# Editing an antibody Fv against PhnA

The target is the bacterial PhnA protein: MAKGYEAHQERLAEIGRLGKELGRRAGFACEWCGAKEELRPVDTAPERPVELEALLLLCRRCRDLYGGASEPPERLRHLEGALWSGEPVVARSAARLLRRLGAAWAEEVIEQAGIDLD

The starting Fv, numbered sequentially along each chain, is: VH: EVQLVQSGAEVKKPGESLKISCKGSGYDFTNSLIGWVRQMPGEGLEWLGIIYPPNSNAKYSPSFQGQVTISVDKSINTAYLHWSSLKASDTAMYFCARRPIPTPSSSTYPDYFDPWGQGTLVTVSS VL: EIQMTQSPSTLSASVGDRVTITCRASQSISSSLAWYQQKPGKAPKLLIYKASTLQSGVPSRFSASGSGTEFTLTISGLQPDDFATYYCQQLRGLPYAFGQGTKVEIK

All structures here are modeled, and every effect on binding is a prediction drawn from them rather than a measurement.

## The CDR3 loops

Candidate 1 changes heavy serine 105 to glutamate, heavy serine 107 to proline and light glycine 93 to serine. Due to these edits, the predicted interaction is reinforced, and the candidate becomes the current lead. Light Gly93 only grazes target Glu111 and Gln112, whereas serine hydrogen-bonds to the Glu111 backbone. Heavy Pro107 brushes target Glu108, heavy position 105 stays free of steady contact, and heavy Lys59 gains packing on target Ala113. The new bond and a stiffer heavy loop may both help.

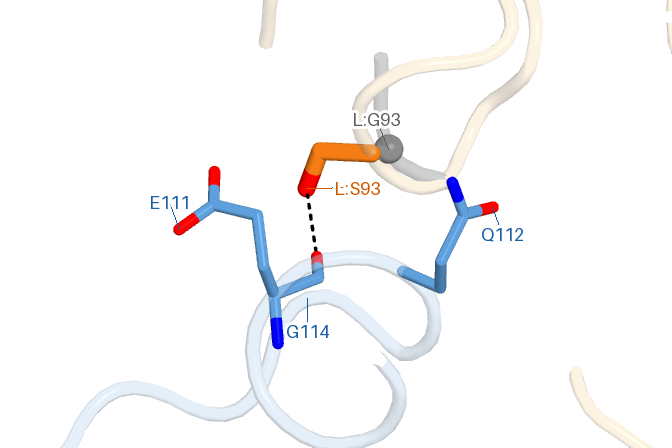
Light glycine 93 to serine near target Glu111, Gln112 and Gly114, with the old side chain gray, the new one orange and target residues blue. In every panel, a dashed line is a polar contact in that particular model; some don't hold up in repeat predictions, and the text doesn't count them.

Candidate 2 changes heavy threonine 108 to aspartate and light arginine 92 to tyrosine. According to the prediction, it binds far worse than the current lead, and no reliable pose emerges. Light Arg92 forms a salt bridge with target Glu111 that tyrosine cannot make. Heavy Thr108 rests against target Glu108, where aspartate could be repelled. Both edits plausibly suit this acidic patch poorly.

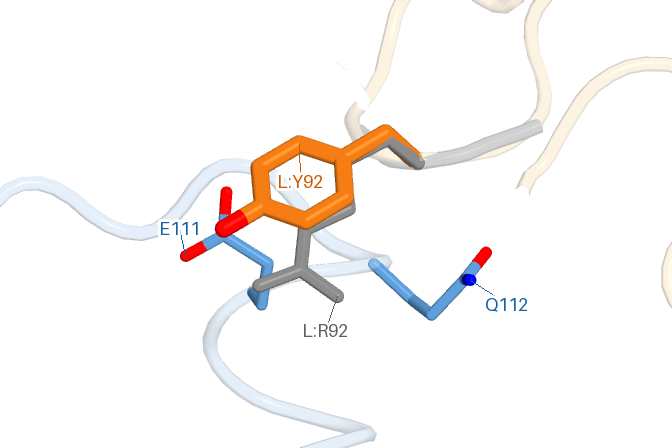
Light arginine 92 to tyrosine, overlaid on the earlier pose, with target Glu111 and Gln112.

## Around target Trp84 and Gln112

Candidate 3 changes heavy leucine 33 to glycine, heavy lysine 59 to isoleucine and heavy arginine 99 to lysine. On this prediction, the edits would make binding much weaker, leaving the Fv's placement uncertain. In the current lead, heavy Leu33 and Lys59 both lie against target Trp84. Heavy Lys59 also hydrogen-bonds to the target Ala113 backbone, and heavy Arg99 to target Gln112. Glycine removes a packing surface, isoleucine cannot donate a side-chain hydrogen bond, and lysine is shorter than arginine. Any of these could matter.

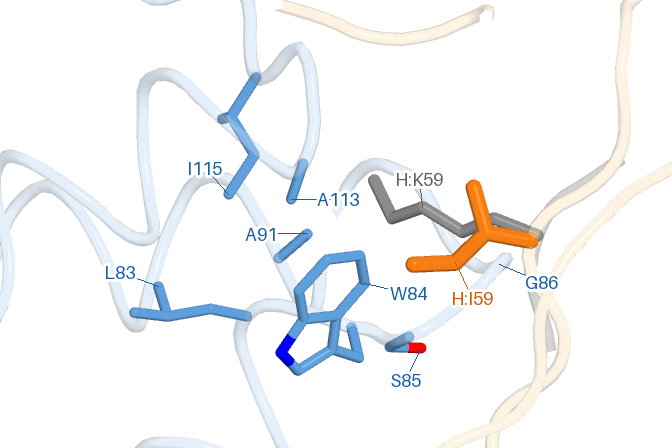
Heavy lysine 59 to isoleucine, overlaid on the earlier pose, near target Trp84, Ser85 and Ala113.

Candidate 4 changes heavy leucine 33 to tryptophan, heavy tyrosine 52 to histidine and heavy threonine 108 to asparagine. This variant is likely to bind far less avidly than the current lead, and its pose is unresolved. Heavy Leu33 and Tyr52 share target Trp84, with the tyrosine also covering target Glu80 and Gly81. Tryptophan may crowd this site while histidine covers less of it. Asparagine also lacks the branched shape that heavy Thr108 presents to target Glu108.

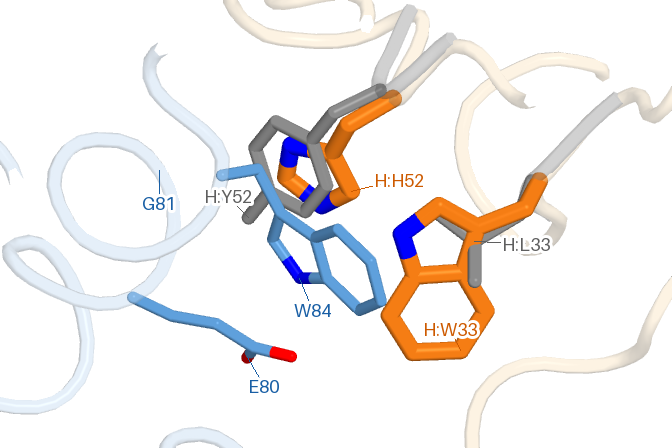
Heavy tyrosine 52 to histidine and leucine 33 to tryptophan, overlaid on the earlier pose, with target Glu80, Gly81 and Trp84.

Candidate 5 changes heavy proline 102 to isoleucine and light tyrosine 96 to aspartate. Due to this pair, the modeled interaction is severely undermined, with no dependable pose. Heavy Pro102 hardly reaches target Glu80, though it may shape its loop. Light Tyr96 packs against target Gln112 and hydrogen-bonds to its side chain and backbone. Aspartate is probably too short to take over, making it the likelier cause.

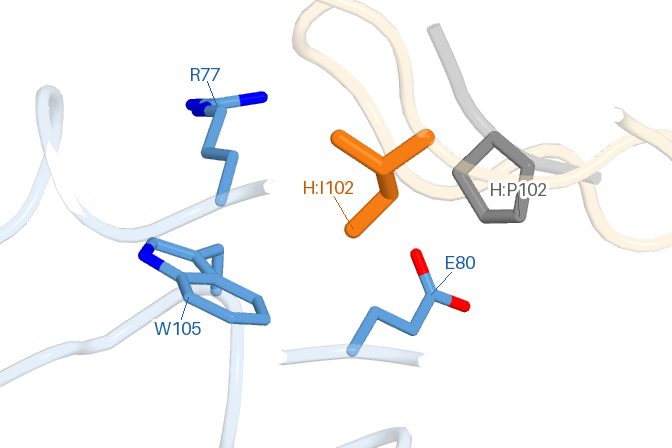
Heavy proline 102 to isoleucine, with target Arg77, Glu80 and Trp105.

Candidate 6 changes heavy tyrosine 52 to phenylalanine, heavy asparagine 57 to lysine and light arginine 92 to tyrosine. According to the prediction, it binds much worse than the current lead and cannot be placed with confidence. Phenylalanine retains the ring at heavy position 52. However, long, charged lysine may fit poorly where heavy Asn57 bonds to the target Gly81 backbone and lies against Trp84 and Ser85. Light Tyr92 again rules out the salt bridge to target Glu111.

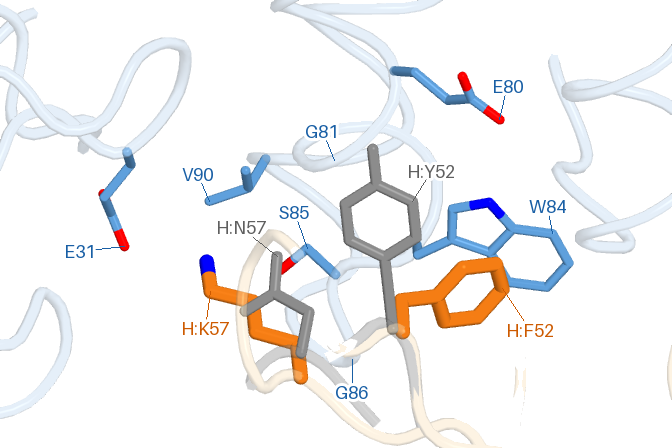
Heavy tyrosine 52 to phenylalanine and asparagine 57 to lysine, overlaid on the earlier pose, near target Gly81, Trp84 and Ser85.

## Heavy CDR2 and neighboring loops

Candidate 7 changes heavy asparagine 55 to tryptophan and light serine 93 to asparagine. On this prediction, the pair would make binding far weaker. Heavy Trp55 still touches target Gly81 and reaches Trp32, Cys33 and Gly34, but loses the asparagine's hydrogen bond to the Gly81 backbone. Light Asn93 packs on target Glu111 without the serine's backbone bond. Extra surface apparently does not compensate for well-placed polar contacts.

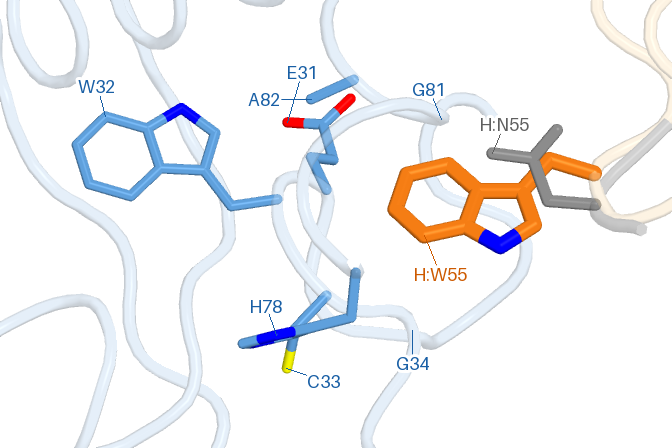
Heavy asparagine 55 to tryptophan, near target Trp32, Cys33, Gly34 and Gly81.

Candidate 8 changes heavy alanine 58 to proline and heavy threonine 108 to alanine. This variant is likely to bind much less avidly than the current lead. Heavy Ala58 skims target Trp84 to Gly86 and heavy Thr108 packs on target Glu108, but neither replacement holds a steady contact. The pose shifts: heavy Ile50 leaves target Trp84, heavy Asn55 loses its bond to target Gly81, and heavy Asp111 approaches the like charge of target Glu108. New packing on target Ser85 and Arg77 appears insufficient to offset this.

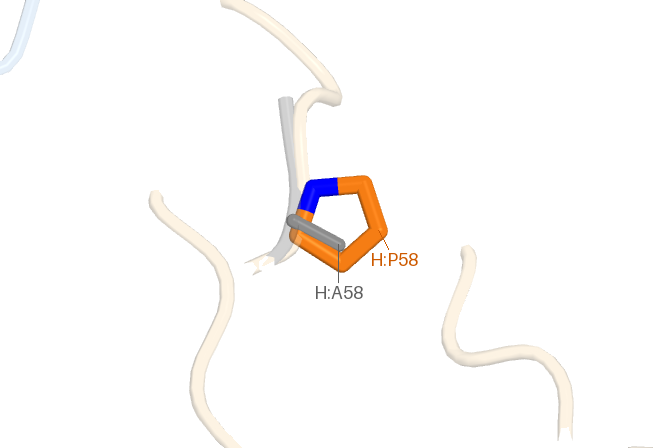
Heavy alanine 58 to proline, with the old binder overlaid on the new pose and no target residue close enough to draw.

Candidate 9 changes heavy asparagine 57 to histidine, heavy aspartate 111 to glycine and light arginine 92 to lysine. Due to these edits, the predicted interaction is greatly undermined. Light Lys92 preserves the salt bridge to target Glu111, and heavy position 111 has no steady contact in either form. Heavy His57 lies on target Ser85 and Gly86, giving up Trp84 and the Gly81 backbone bond. In the shifted pose, heavy Asn55 also leaves target Gly81. These losses seem to outweigh a new salt bridge between heavy Arg99 and target Glu80.

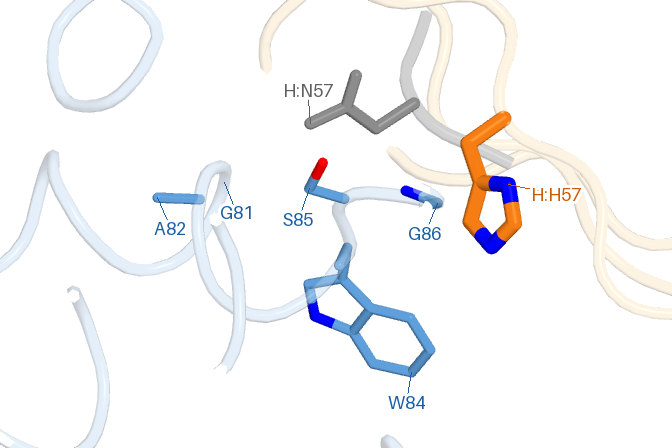
Heavy asparagine 57 to histidine, near target Gly81, Trp84, Ser85 and Gly86.

Candidate 10 changes heavy asparagine 57 to isoleucine and heavy aspartate 111 to glutamate. According to the prediction, it binds far worse than the current lead, with no trustworthy pose. Isoleucine cannot reproduce the hydrogen bond from heavy Asn57 to the target Gly81 backbone. Heavy Asp111 has no steady contact to lose, so position 57 is the more obvious suspect.

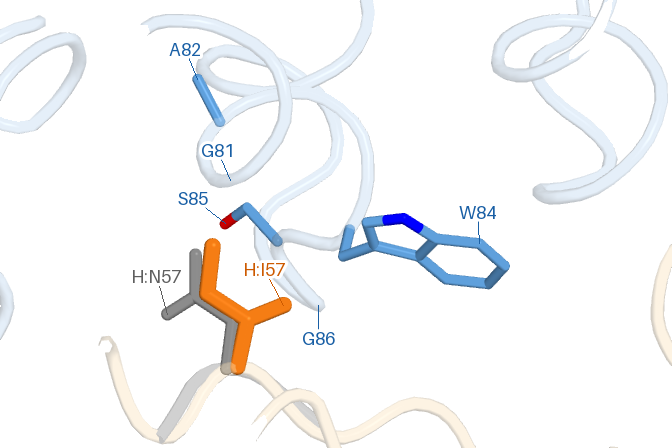
Heavy asparagine 57 to isoleucine, overlaid on the earlier pose, near target Gly81, Trp84 and Ser85.

Candidate 11 changes heavy asparagine 57 to lysine and heavy tyrosine 109 to phenylalanine. On this prediction, the edits would make binding much weaker, and the pose is again uncertain. Phenylalanine lacks the hydroxyl of heavy Tyr109, which hydrogen-bonds to target Glu80 and Trp84. Yet every replacement of heavy Asn57 has accompanied a large predicted loss, so the lysine may be enough to explain this one.

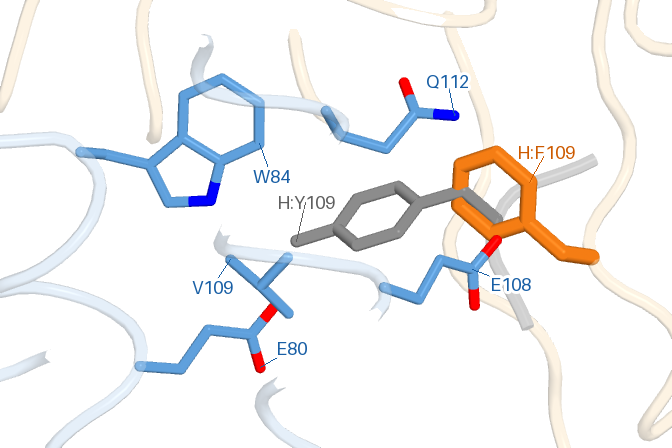
Heavy tyrosine 109 to phenylalanine, overlaid on the earlier pose, near target Glu80, Trp84, Glu108 and Gln112.

Candidate 12 changes heavy leucine 33 to phenylalanine and heavy isoleucine 101 to methionine. This variant is likely to bind far less avidly than the current lead, and no clear pose is found. Heavy Ile101 only brushes target Glu80, while heavy Leu33 packs on target Trp84. Both smaller and larger replacements of that leucine have now fared badly, suggesting a snug fit, although none is tested alone.

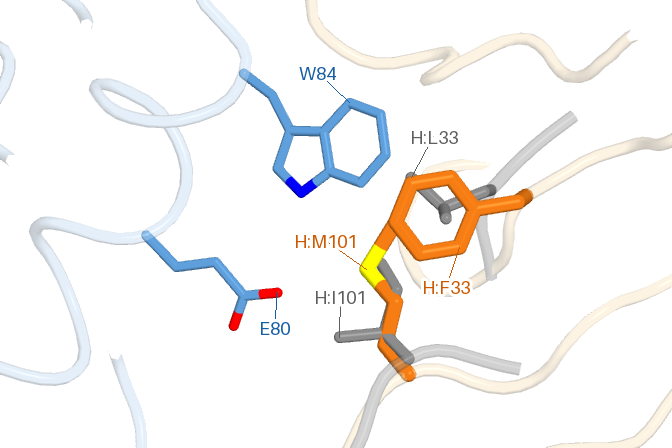
Heavy leucine 33 to phenylalanine and isoleucine 101 to methionine, with target Glu80 and Trp84.

Candidate 13 changes heavy isoleucine 50 to aspartate and light arginine 92 to methionine. Due to this pair, the modeled interaction is sharply undermined, and the Fv adopts a different pose. Heavy position 50 trades packing on target Trp84 for a hydrogen bond to Gln112. Light Met92 loses the salt bridge to target Glu111 and merely grazes Arg77, Trp105 and Glu108. Giving up both hydrophobic packing and a charge pair probably dislodges the original arrangement.

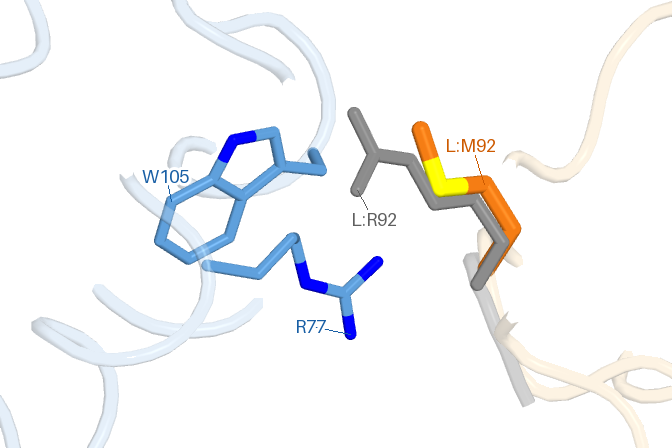
Light arginine 92 to methionine, with the old binder overlaid on the new pose, near target Arg77 and Trp105.

## Heavy and light CDR3 along the target helices

Candidate 14 changes heavy proline 100 to leucine and heavy isoleucine 101 to leucine. According to the prediction, it binds better than the current lead, which it replaces. Heavy position 100 has no steady contact before or after. Heavy Leu101 lightly touches target Gly81 and Trp84 as well as Glu80. Meanwhile, heavy Lys59 loses its packing on target Ala113, and heavy Tyr109 its bond to target Trp84. These contacts do not explain the gain, though removing proline may let the loop settle differently.

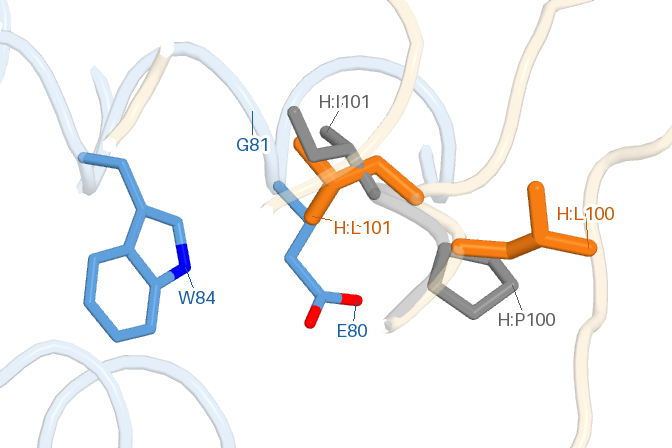
Heavy isoleucine 101 to leucine and proline 100 to leucine, with the old binder overlaid on the new pose, near target Glu80, Gly81 and Trp84.

Candidate 15 changes heavy tyrosine 109 to valine and heavy aspartate 111 to proline. On this prediction, the edits would make binding stronger, and both carry forward into the current lead. Neither new residue holds a steady contact, so the hydrogen bonds from heavy Tyr109 to target Glu80 and from heavy Asp111 to target Gln112 disappear. So does the aspartate's proximity to the like charge of target Glu108. Relief of repulsion may help, but glycine also removes this charge in candidate 9, so loop shape or the accompanying edits probably matter too.

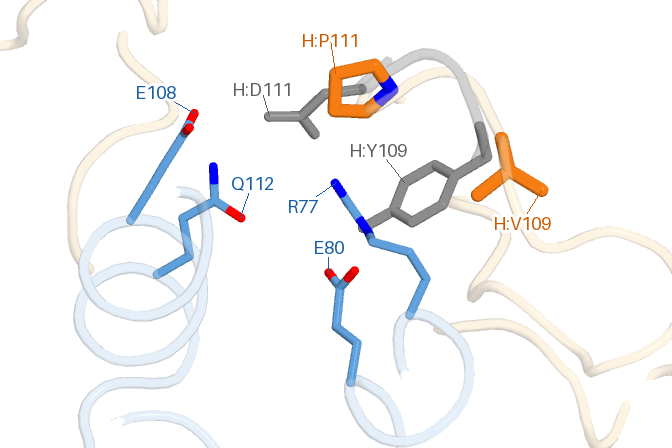
Heavy tyrosine 109 to valine and aspartate 111 to proline, with target Arg77, Glu80, Glu108 and Gln112.

Candidate 16 changes heavy leucine 101 to methionine and light arginine 92 to asparagine. This variant is likely to bind much less avidly than the current lead, and its placement is unreliable. Heavy Leu101 now packs on target Glu80 and Gly81, where flexible methionine may sit less well. Short, neutral asparagine cannot replace the salt bridge from light Arg92 to target Glu111.

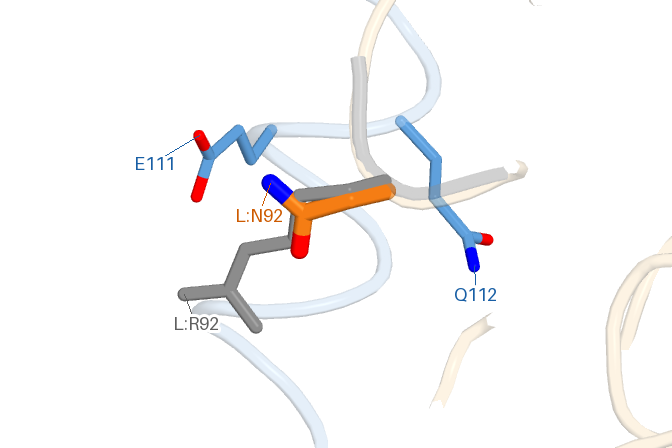
Light arginine 92 to asparagine, overlaid on the earlier pose, with target Glu111 and Gln112.

Candidate 17 changes light serine 93 to glycine and light leucine 94 to isoleucine. Due to these edits, the predicted interaction is heavily undermined. Light Ser93 packs on target Glu111, which glycine scarcely reaches. Light position 94 moves off target Trp84 onto Gln112 and Ala113. Light Tyr96 gains packing on target Gln112, but heavy Asn55 loses a bond to the target Gly86 backbone. Isoleucine branches nearer the backbone than leucine, which may spoil the fit against the tryptophan.

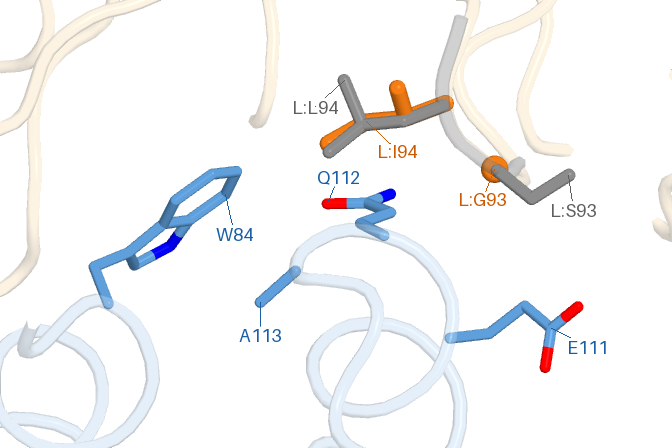
Light leucine 94 to isoleucine and serine 93 to glycine, with target Trp84, Glu111, Gln112 and Ala113.

## The assembled interface

Candidate 15 is the best design overall, combining the edits of candidates 1, 14 and 15. It has a confidently modeled interface and is predicted to bind far better than the starting Fv.

Its sequence is: VH: EVQLVQSGAEVKKPGESLKISCKGSGYDFTNSLIGWVRQMPGEGLEWLGIIYPPNSNAKYSPSFQGQVTISVDKSINTAYLHWSSLKASDTAMYFCARRLLPTPESPTVPPYFDPWGQGTLVTVSS VL: EIQMTQSPSTLSASVGDRVTITCRASQSISSSLAWYQQKPGKAPKLLIYKASTLQSGVPSRFSASGSGTEFTLTISGLQPDDFATYYCQQLRSLPYAFGQGTKVEIK

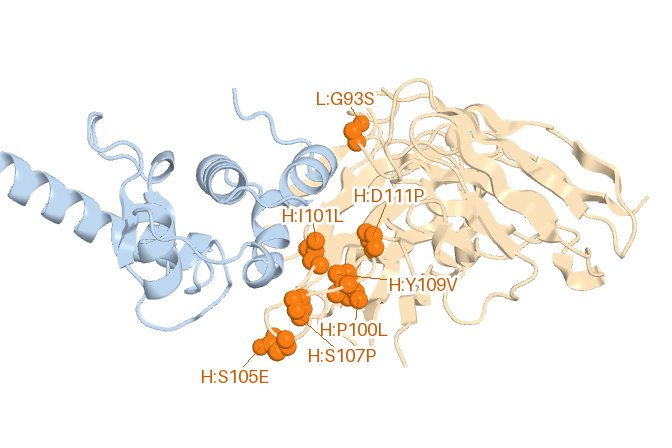
The final complex, with the target pale blue, the binder pale orange and side chains that differ from the start as orange spheres.

Because edits always come in groups, the preferences at single positions are inferences. The predictions favor medium-sized aliphatic side chains around target Trp84: heavy Leu33, heavy Ile50 and light Leu94, joined by the ring of heavy Tyr52. Along target Trp84 to Gly86, they favor compact amides at heavy positions 55 and 57 that can hydrogen-bond to the backbone.

At target Glu111 to Ala113, they favor light Arg92 for the salt bridge, with a small serine at light position 93. Light Tyr96 and heavy Lys59 supply bonds to the target backbone, while heavy Arg99 links target Gln112 and Glu80. In heavy CDR3, where most accepted edits lie, they favor Leu101 and prolines 102, 104 and 107 against the target helix from Arg77 to Gly81.

The predictions disfavor resizing or charging the aliphatic residues around target Trp84, replacing the heavy CDR2 asparagines, removing the positive charge opposite target Glu111 and, more tentatively, placing acidic side chains near target Glu108.